# A minibinder against the strand and helix of toxin Y4kP

A tryptophan on a short strand marks one end of this site on toxin Y4kP from Thalassospira. Beside it, a helical surface mixes aliphatic side chains with charged ones.

Target sequence: MKIEWHPQAVIELRDIVDYIDHRNRVAAKATYQLISGCVSQLAIHPFMGRDGRVKNTRELIIGGTPYLIAYQIDGSVITVLAVMHAARRWPDDLPV

Starting minibinder, 63 residues: MTEEEYERAYRRIAAALAELKKIKGPSVTEAFIEVYLDYKSEYGPDITERVFRRLIEEYREAQ

Computed backbone of the complex, before any changes:
């Protein structure tokens, strides 16, 4: 399957990486690599996430980080809708 | 910063992403994040932030 990123999710990933980089660049790169690796696994295992809180979405907790991704499956395309802190409440404005 | 420094940084980063897209295909968004920290070190946070916002806006418009 094909992976696409909504612009909102790109901004959120950059903000996360930049936030961590303020303290520790090595940790920022490691966190980016963990998130990117999990997203790549979705192309192979699209349903590995759980049913999301927003209808027609799924959520995947990124192991080794406090983050999750919200994504949507539409035909042969997986769209990453958001990247957020797992303890954060409900997706505020998923771009669905 | 000057407008010339910003425009030079934008052109260089956009060209680098275009080359990565030829190699990596649809992962261009991930490629930018991957090199974002290196460009922040080279151009500083202000120029890099401005370039990033321009590239994101272009990405939104291309949808």

All structures and binding effects here are computed estimates that await experimental confirmation. Each variant was made by editing the running best, initially the starting binder.

## The face formed by binder helices 2 and 3

Once isoleucine 33 to tyrosine and leucine 37 to glutamine were introduced, the predicted interaction weakened greatly. Binder Ile33 had rested against target Leu13, Arg14 and Tyr32, and binder Leu37 against target Val17 and its neighbours. The variant could not be placed reliably, perhaps because this patch suits nonpolar side chains.

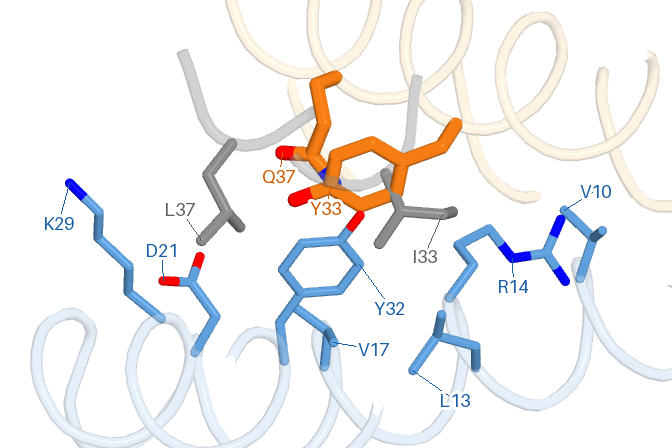
Isoleucine 33 to tyrosine and leucine 37 to glutamine, with old side chains gray, new ones orange, and target residues including Leu13, Val17 and Tyr32 blue. The close-ups each come from a single predicted structure, whose polar contacts are dashed; the description keeps to bonds found in a majority of the models.

Glutamate 34 to tyrosine with phenylalanine 52 to tryptophan was a large predicted setback. The glutamate had touched target Tyr32, and the phenylalanine target Val10, Ile11 and Arg14. No dependable complex emerged to show which substitution was troublesome.

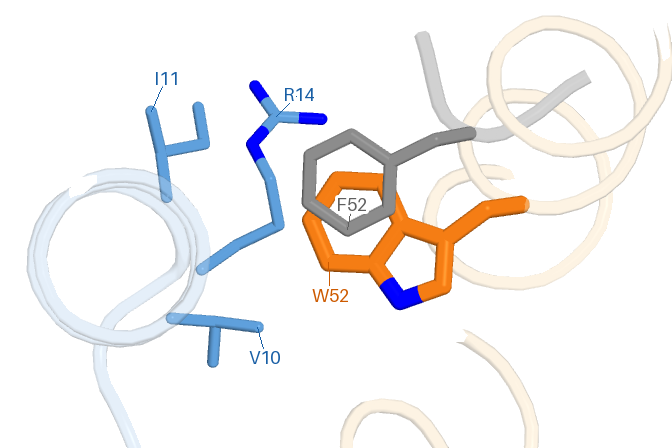
Phenylalanine 52 to tryptophan, beside target Val10, Ile11 and Arg14.

For alanine 18 to aspartate with isoleucine 56 to valine, the computed effect was neutral, and neither was kept. Binder position 18 made no steady contact either way, while position 56 traded target Val10 and Ile11 for Pro7.

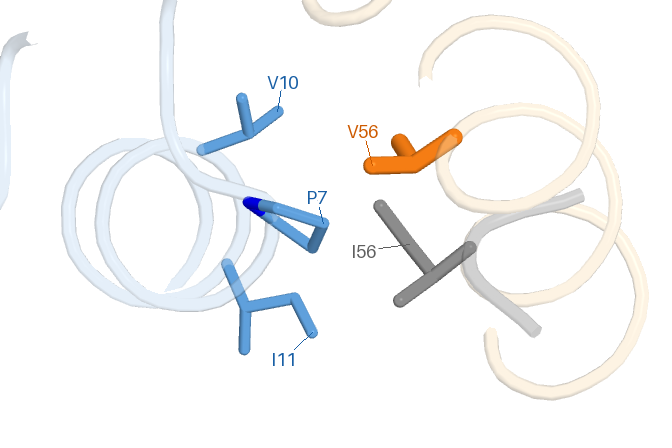
Isoleucine 56 to valine, beside target Pro7, Val10 and Ile11.

Carrying arginine 60 to isoleucine, the binder was predicted to bind worse than the running best. The arginine had leaned on target Pro7. A shorter, branched side chain may do that poorly, though the variant's placement was uncertain.

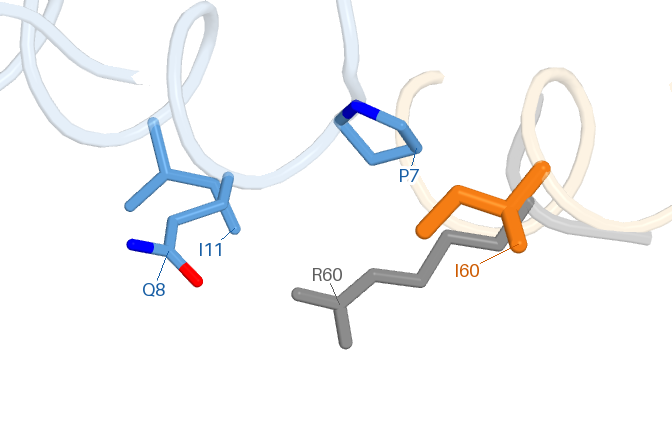
Arginine 60 to isoleucine, laid onto the earlier design's pose near target Pro7, Gln8 and Ile11.

With tyrosine 36 to lysine and glutamine 63 to valine, the modelled interaction weakened sharply. The tyrosine had lain against target Arg14 and hydrogen-bonded to Asp18, while the glutamine had touched target Pro7. The new contacts could not be established.

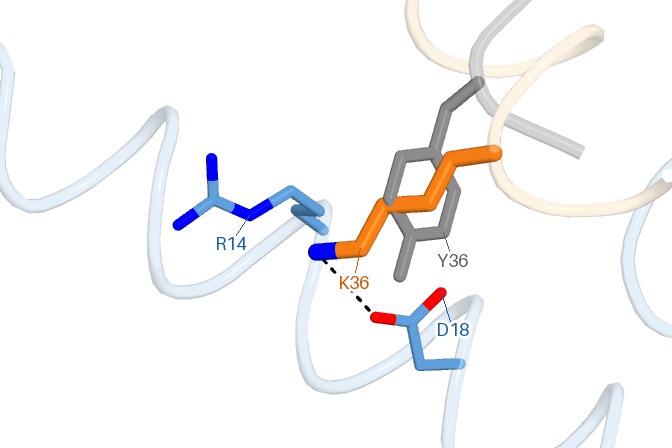
Tyrosine 36 to lysine, beside target Arg14 and Asp18.

Isoleucine 33 to phenylalanine with serine 41 to arginine was a predicted setback, with no trustworthy placement. The serine had hydrogen-bonded to target Arg25, which might repel an arginine. Alternatively, a rigid ring might fit badly between target Leu13 and Tyr32.

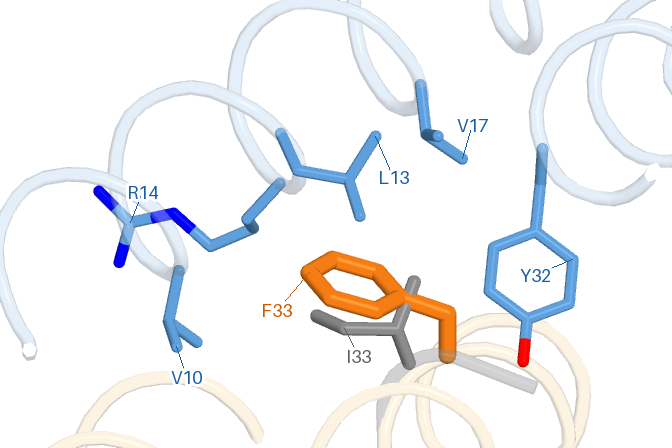
Isoleucine 33 to phenylalanine, among target Leu13, Arg14, Val17 and Tyr32.

## Around target Trp5 and the neighbouring helix

For threonine 29 to valine with aspartate 46 to alanine, the computed effect was strongly favorable, and this became the running best. Binder position 29 kept its contact with target Trp5 but left Val10, and position 46 still had no steady partner. Binder Glu30 gained packing against target Tyr32 and Ser36, and binder Ile33 reached target Val17, although hydrogen bonds to target Trp5 and Arg25 disappeared. A methyl in place of a hydroxyl plausibly suits the tryptophan ring, but neither edit was tested alone.

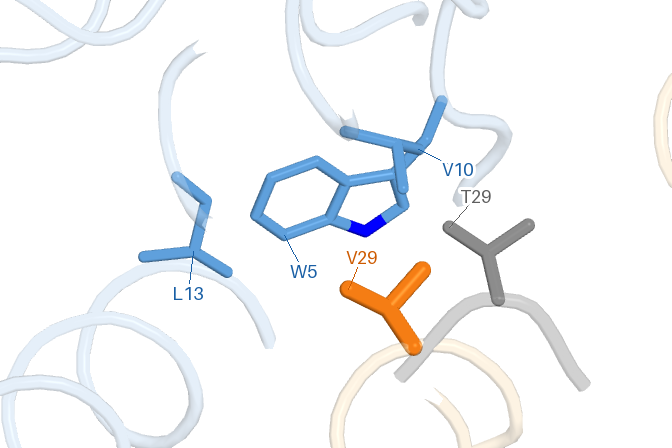
Threonine 29 to valine, beside target Trp5, Val10 and Leu13.

Carrying phenylalanine 52 to tyrosine, the binder was expected to bind far worse. The ring still met target Arg14, but binder Tyr36 lost its hydrogen bond to target Asp18, and binder Ile56 left target Ile11. The added hydroxyl was probably hard to accommodate without disturbing its neighbours.

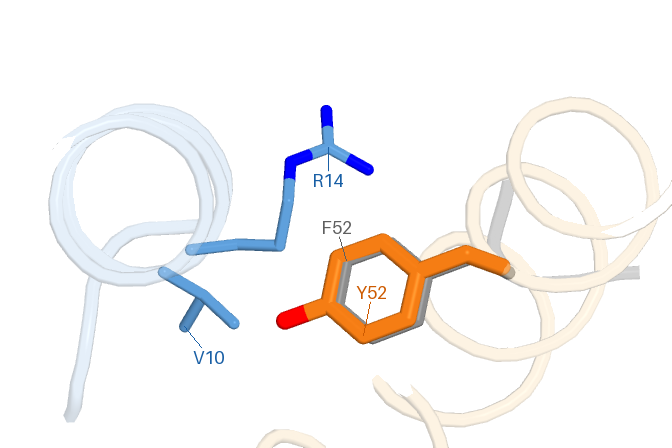
Phenylalanine 52 to tyrosine, beside target Val10 and Arg14.

Once isoleucine 33 to methionine was introduced, the predicted interaction strengthened, and the edit was kept. Methionine touched the same target residues, Leu13, Arg14, Val17 and Tyr32, so new partners did not explain the gain. Its flexible, unbranched chain may simply have fitted them better.

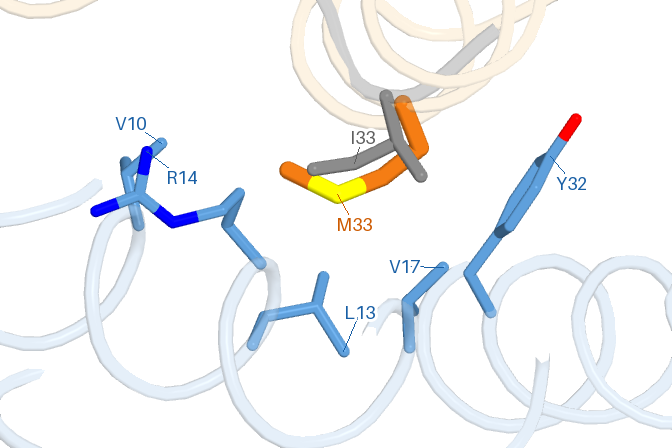
Isoleucine 33 to methionine, among target Leu13, Arg14, Val17 and Tyr32.

Valine 29 to threonine with tyrosine 59 to leucine was a major predicted setback. Threonine regained target Val10. Binder Tyr59 had both contacted target Trp5 and hydrogen-bonded to its backbone, whereas leucine met only target Pro7. Either edit could have loosened the hold on the strand.

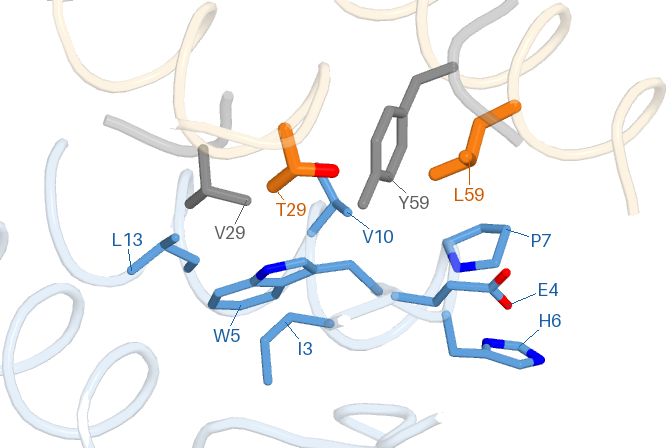
Valine 29 to threonine and tyrosine 59 to leucine, around target Trp5, Pro7 and Val10.

For isoleucine 56 to valine alone, the computed effect was neutral, and the running best stood. Valine retained target Pro7 and Val10, while binder Phe52 picked up target Val10 and Ile11 without evident benefit.

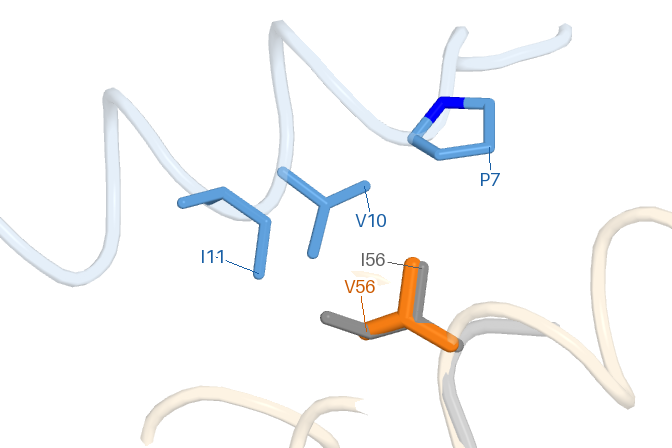
Isoleucine 56 to valine, near target Pro7, Val10 and Ile11.

## The target's acidic patch and the strand edge

Carrying tyrosine 36 to glycine and leucine 37 to phenylalanine, the binder was predicted to bind far worse, and its position became uncertain. Glycine removed the side chain that had engaged target Arg14 and Asp18, and it also tends to destabilize helices. Phenylalanine may have crowded the leucine's place by target Val17, Asp21 and Lys29.

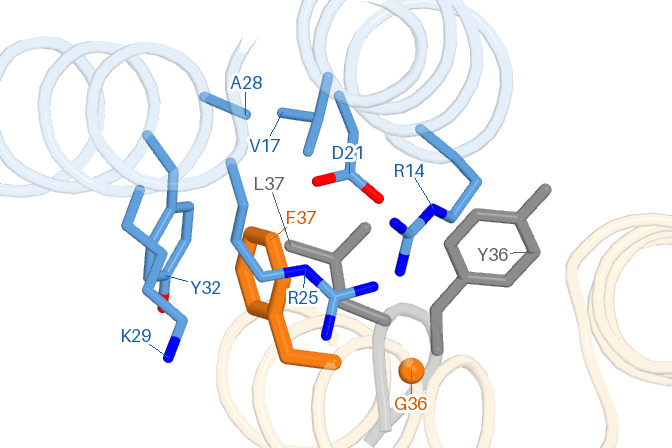
Tyrosine 36 to glycine and leucine 37 to phenylalanine, near target Arg14, Val17, Asp21 and Lys29.

With lysine 40 to tyrosine and arginine 53 to tryptophan, the modelled interaction weakened greatly, leaving no reliable complex. Binder Lys40 had formed salt bridges with target Asp18 and Asp21. Losing its charge may have outweighed any relief from removing binder Arg53 near target Arg14, or the new rings may have fitted poorly.

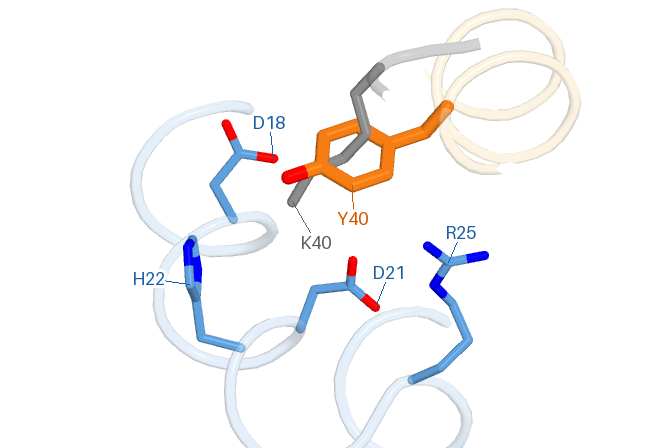
Lysine 40 to tyrosine, beside target Asp18, Asp21, His22 and Arg25.

Phenylalanine 32 to proline with glutamine 63 to methionine was a severe predicted setback, again without a convincing placement. The phenylalanine had only grazed target Val10, but proline could distort binder helix 2. The glutamine had contacted target Glu4 and hydrogen-bonded to the Trp5 backbone, a polar role that methionine fills poorly.

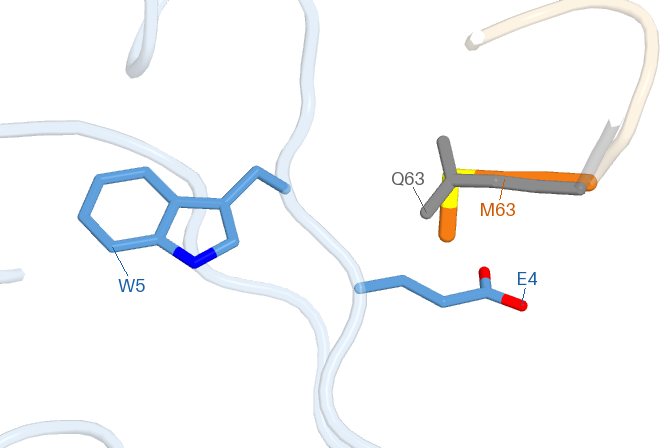
Glutamine 63 to methionine, laid onto the earlier design's pose near target Glu4 and Trp5.

## From target Val10 across to Tyr32

For phenylalanine 32 to leucine with isoleucine 56 to valine, the computed effect was favorable, and both entered the running best. Leucine likewise just brushed target Val10, and valine kept target Pro7 and Val10. Binder Phe52 gained target Val10 and Ile11, as it had with valine alone, and binder Arg53 now reached target Ile11. Since valine alone had been neutral, the benefit probably came from leucine or from the combination.

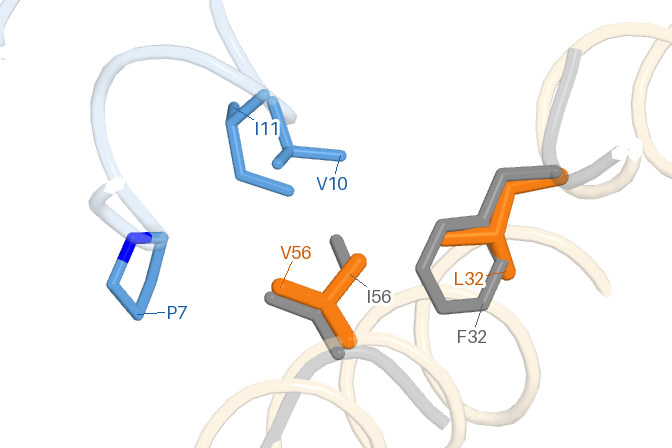
Phenylalanine 32 to leucine and isoleucine 56 to valine, near target Pro7, Val10 and Ile11.

Carrying valine 29 to threonine and methionine 33 to isoleucine, the binder was expected to bind worse. Both positions kept their partners, and binder Glu34 even gained a salt bridge to target Lys29. However, binder Phe52 and Arg53 lost target Val10 and Ile11 respectively, suggesting that nonpolar fit mattered more than the added polar contact.

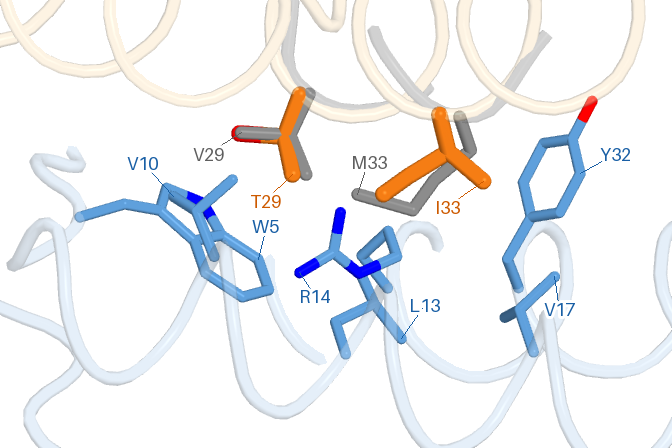
Valine 29 to threonine and methionine 33 to isoleucine, among target Trp5, Leu13, Val17 and Tyr32.

Once glutamate 34 to leucine and tyrosine 36 to glutamine were introduced, the predicted interaction weakened sharply. Leucine gave up the glutamate's marginal contact with target Tyr32. Glutamine still met target Arg14 but lost Asp18, and hydrogen bonds from binder Ser27 and Glu30 to target Ser36 also vanished. These polar losses were a plausible cause.

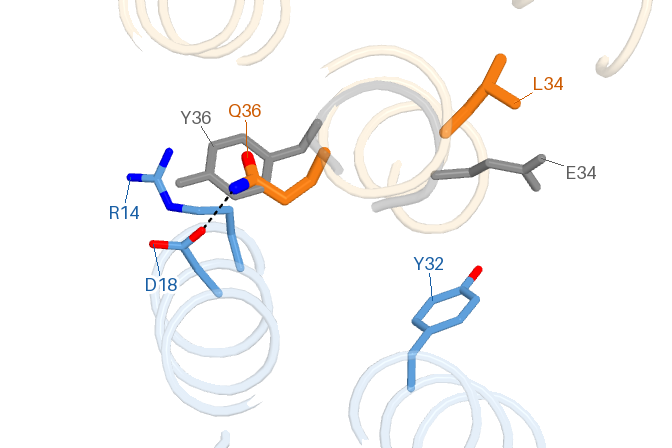
Glutamate 34 to leucine and tyrosine 36 to glutamine, near target Arg14, Asp18 and Tyr32.

## The interface as a whole

The best design, predicted to bind far better than the start, carried threonine 29 to valine, phenylalanine 32 to leucine, isoleucine 33 to methionine, aspartate 46 to alanine and isoleucine 56 to valine.

Final sequence: MTEEEYERAYRRIAAALAELKKIKGPSVVEALMEVYLDYKSEYGPAITERVFRRLVEEYREAQ

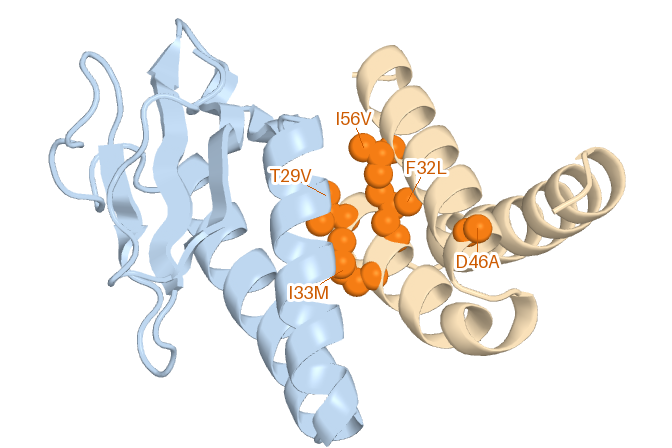
The final complex, with the target pale blue, the binder pale orange and side chains that differ from the start as orange spheres.

The predictions favored a nonpolar centre: binder Val29 against target Trp5, a flexible methionine at 33 among target Leu13, Arg14, Val17 and Tyr32, leucine at 37 by target Val17, and phenylalanine at 52 over target Val10, Ile11 and Arg14. Binder position 56 accepted either isoleucine or valine, while Val29, Leu32 and Ala46 were favored only within paired edits.

Around that centre, the favored designs kept specific polar partners: binder Tyr36 for target Asp18, a positive lysine at 40 for target Asp18 and Asp21, and tyrosine at 59 for the target's Trp5 backbone. Binder Glu49 paired with target Arg14 but was never varied. The predictions argued most directly against tyrosine at binder position 52 and isoleucine at 60. Less directly, from paired edits, they discouraged aromatic rings at 33, replacing Tyr36, Leu37, Lys40 or Tyr59, and putting glycine or proline into the binder's second helix.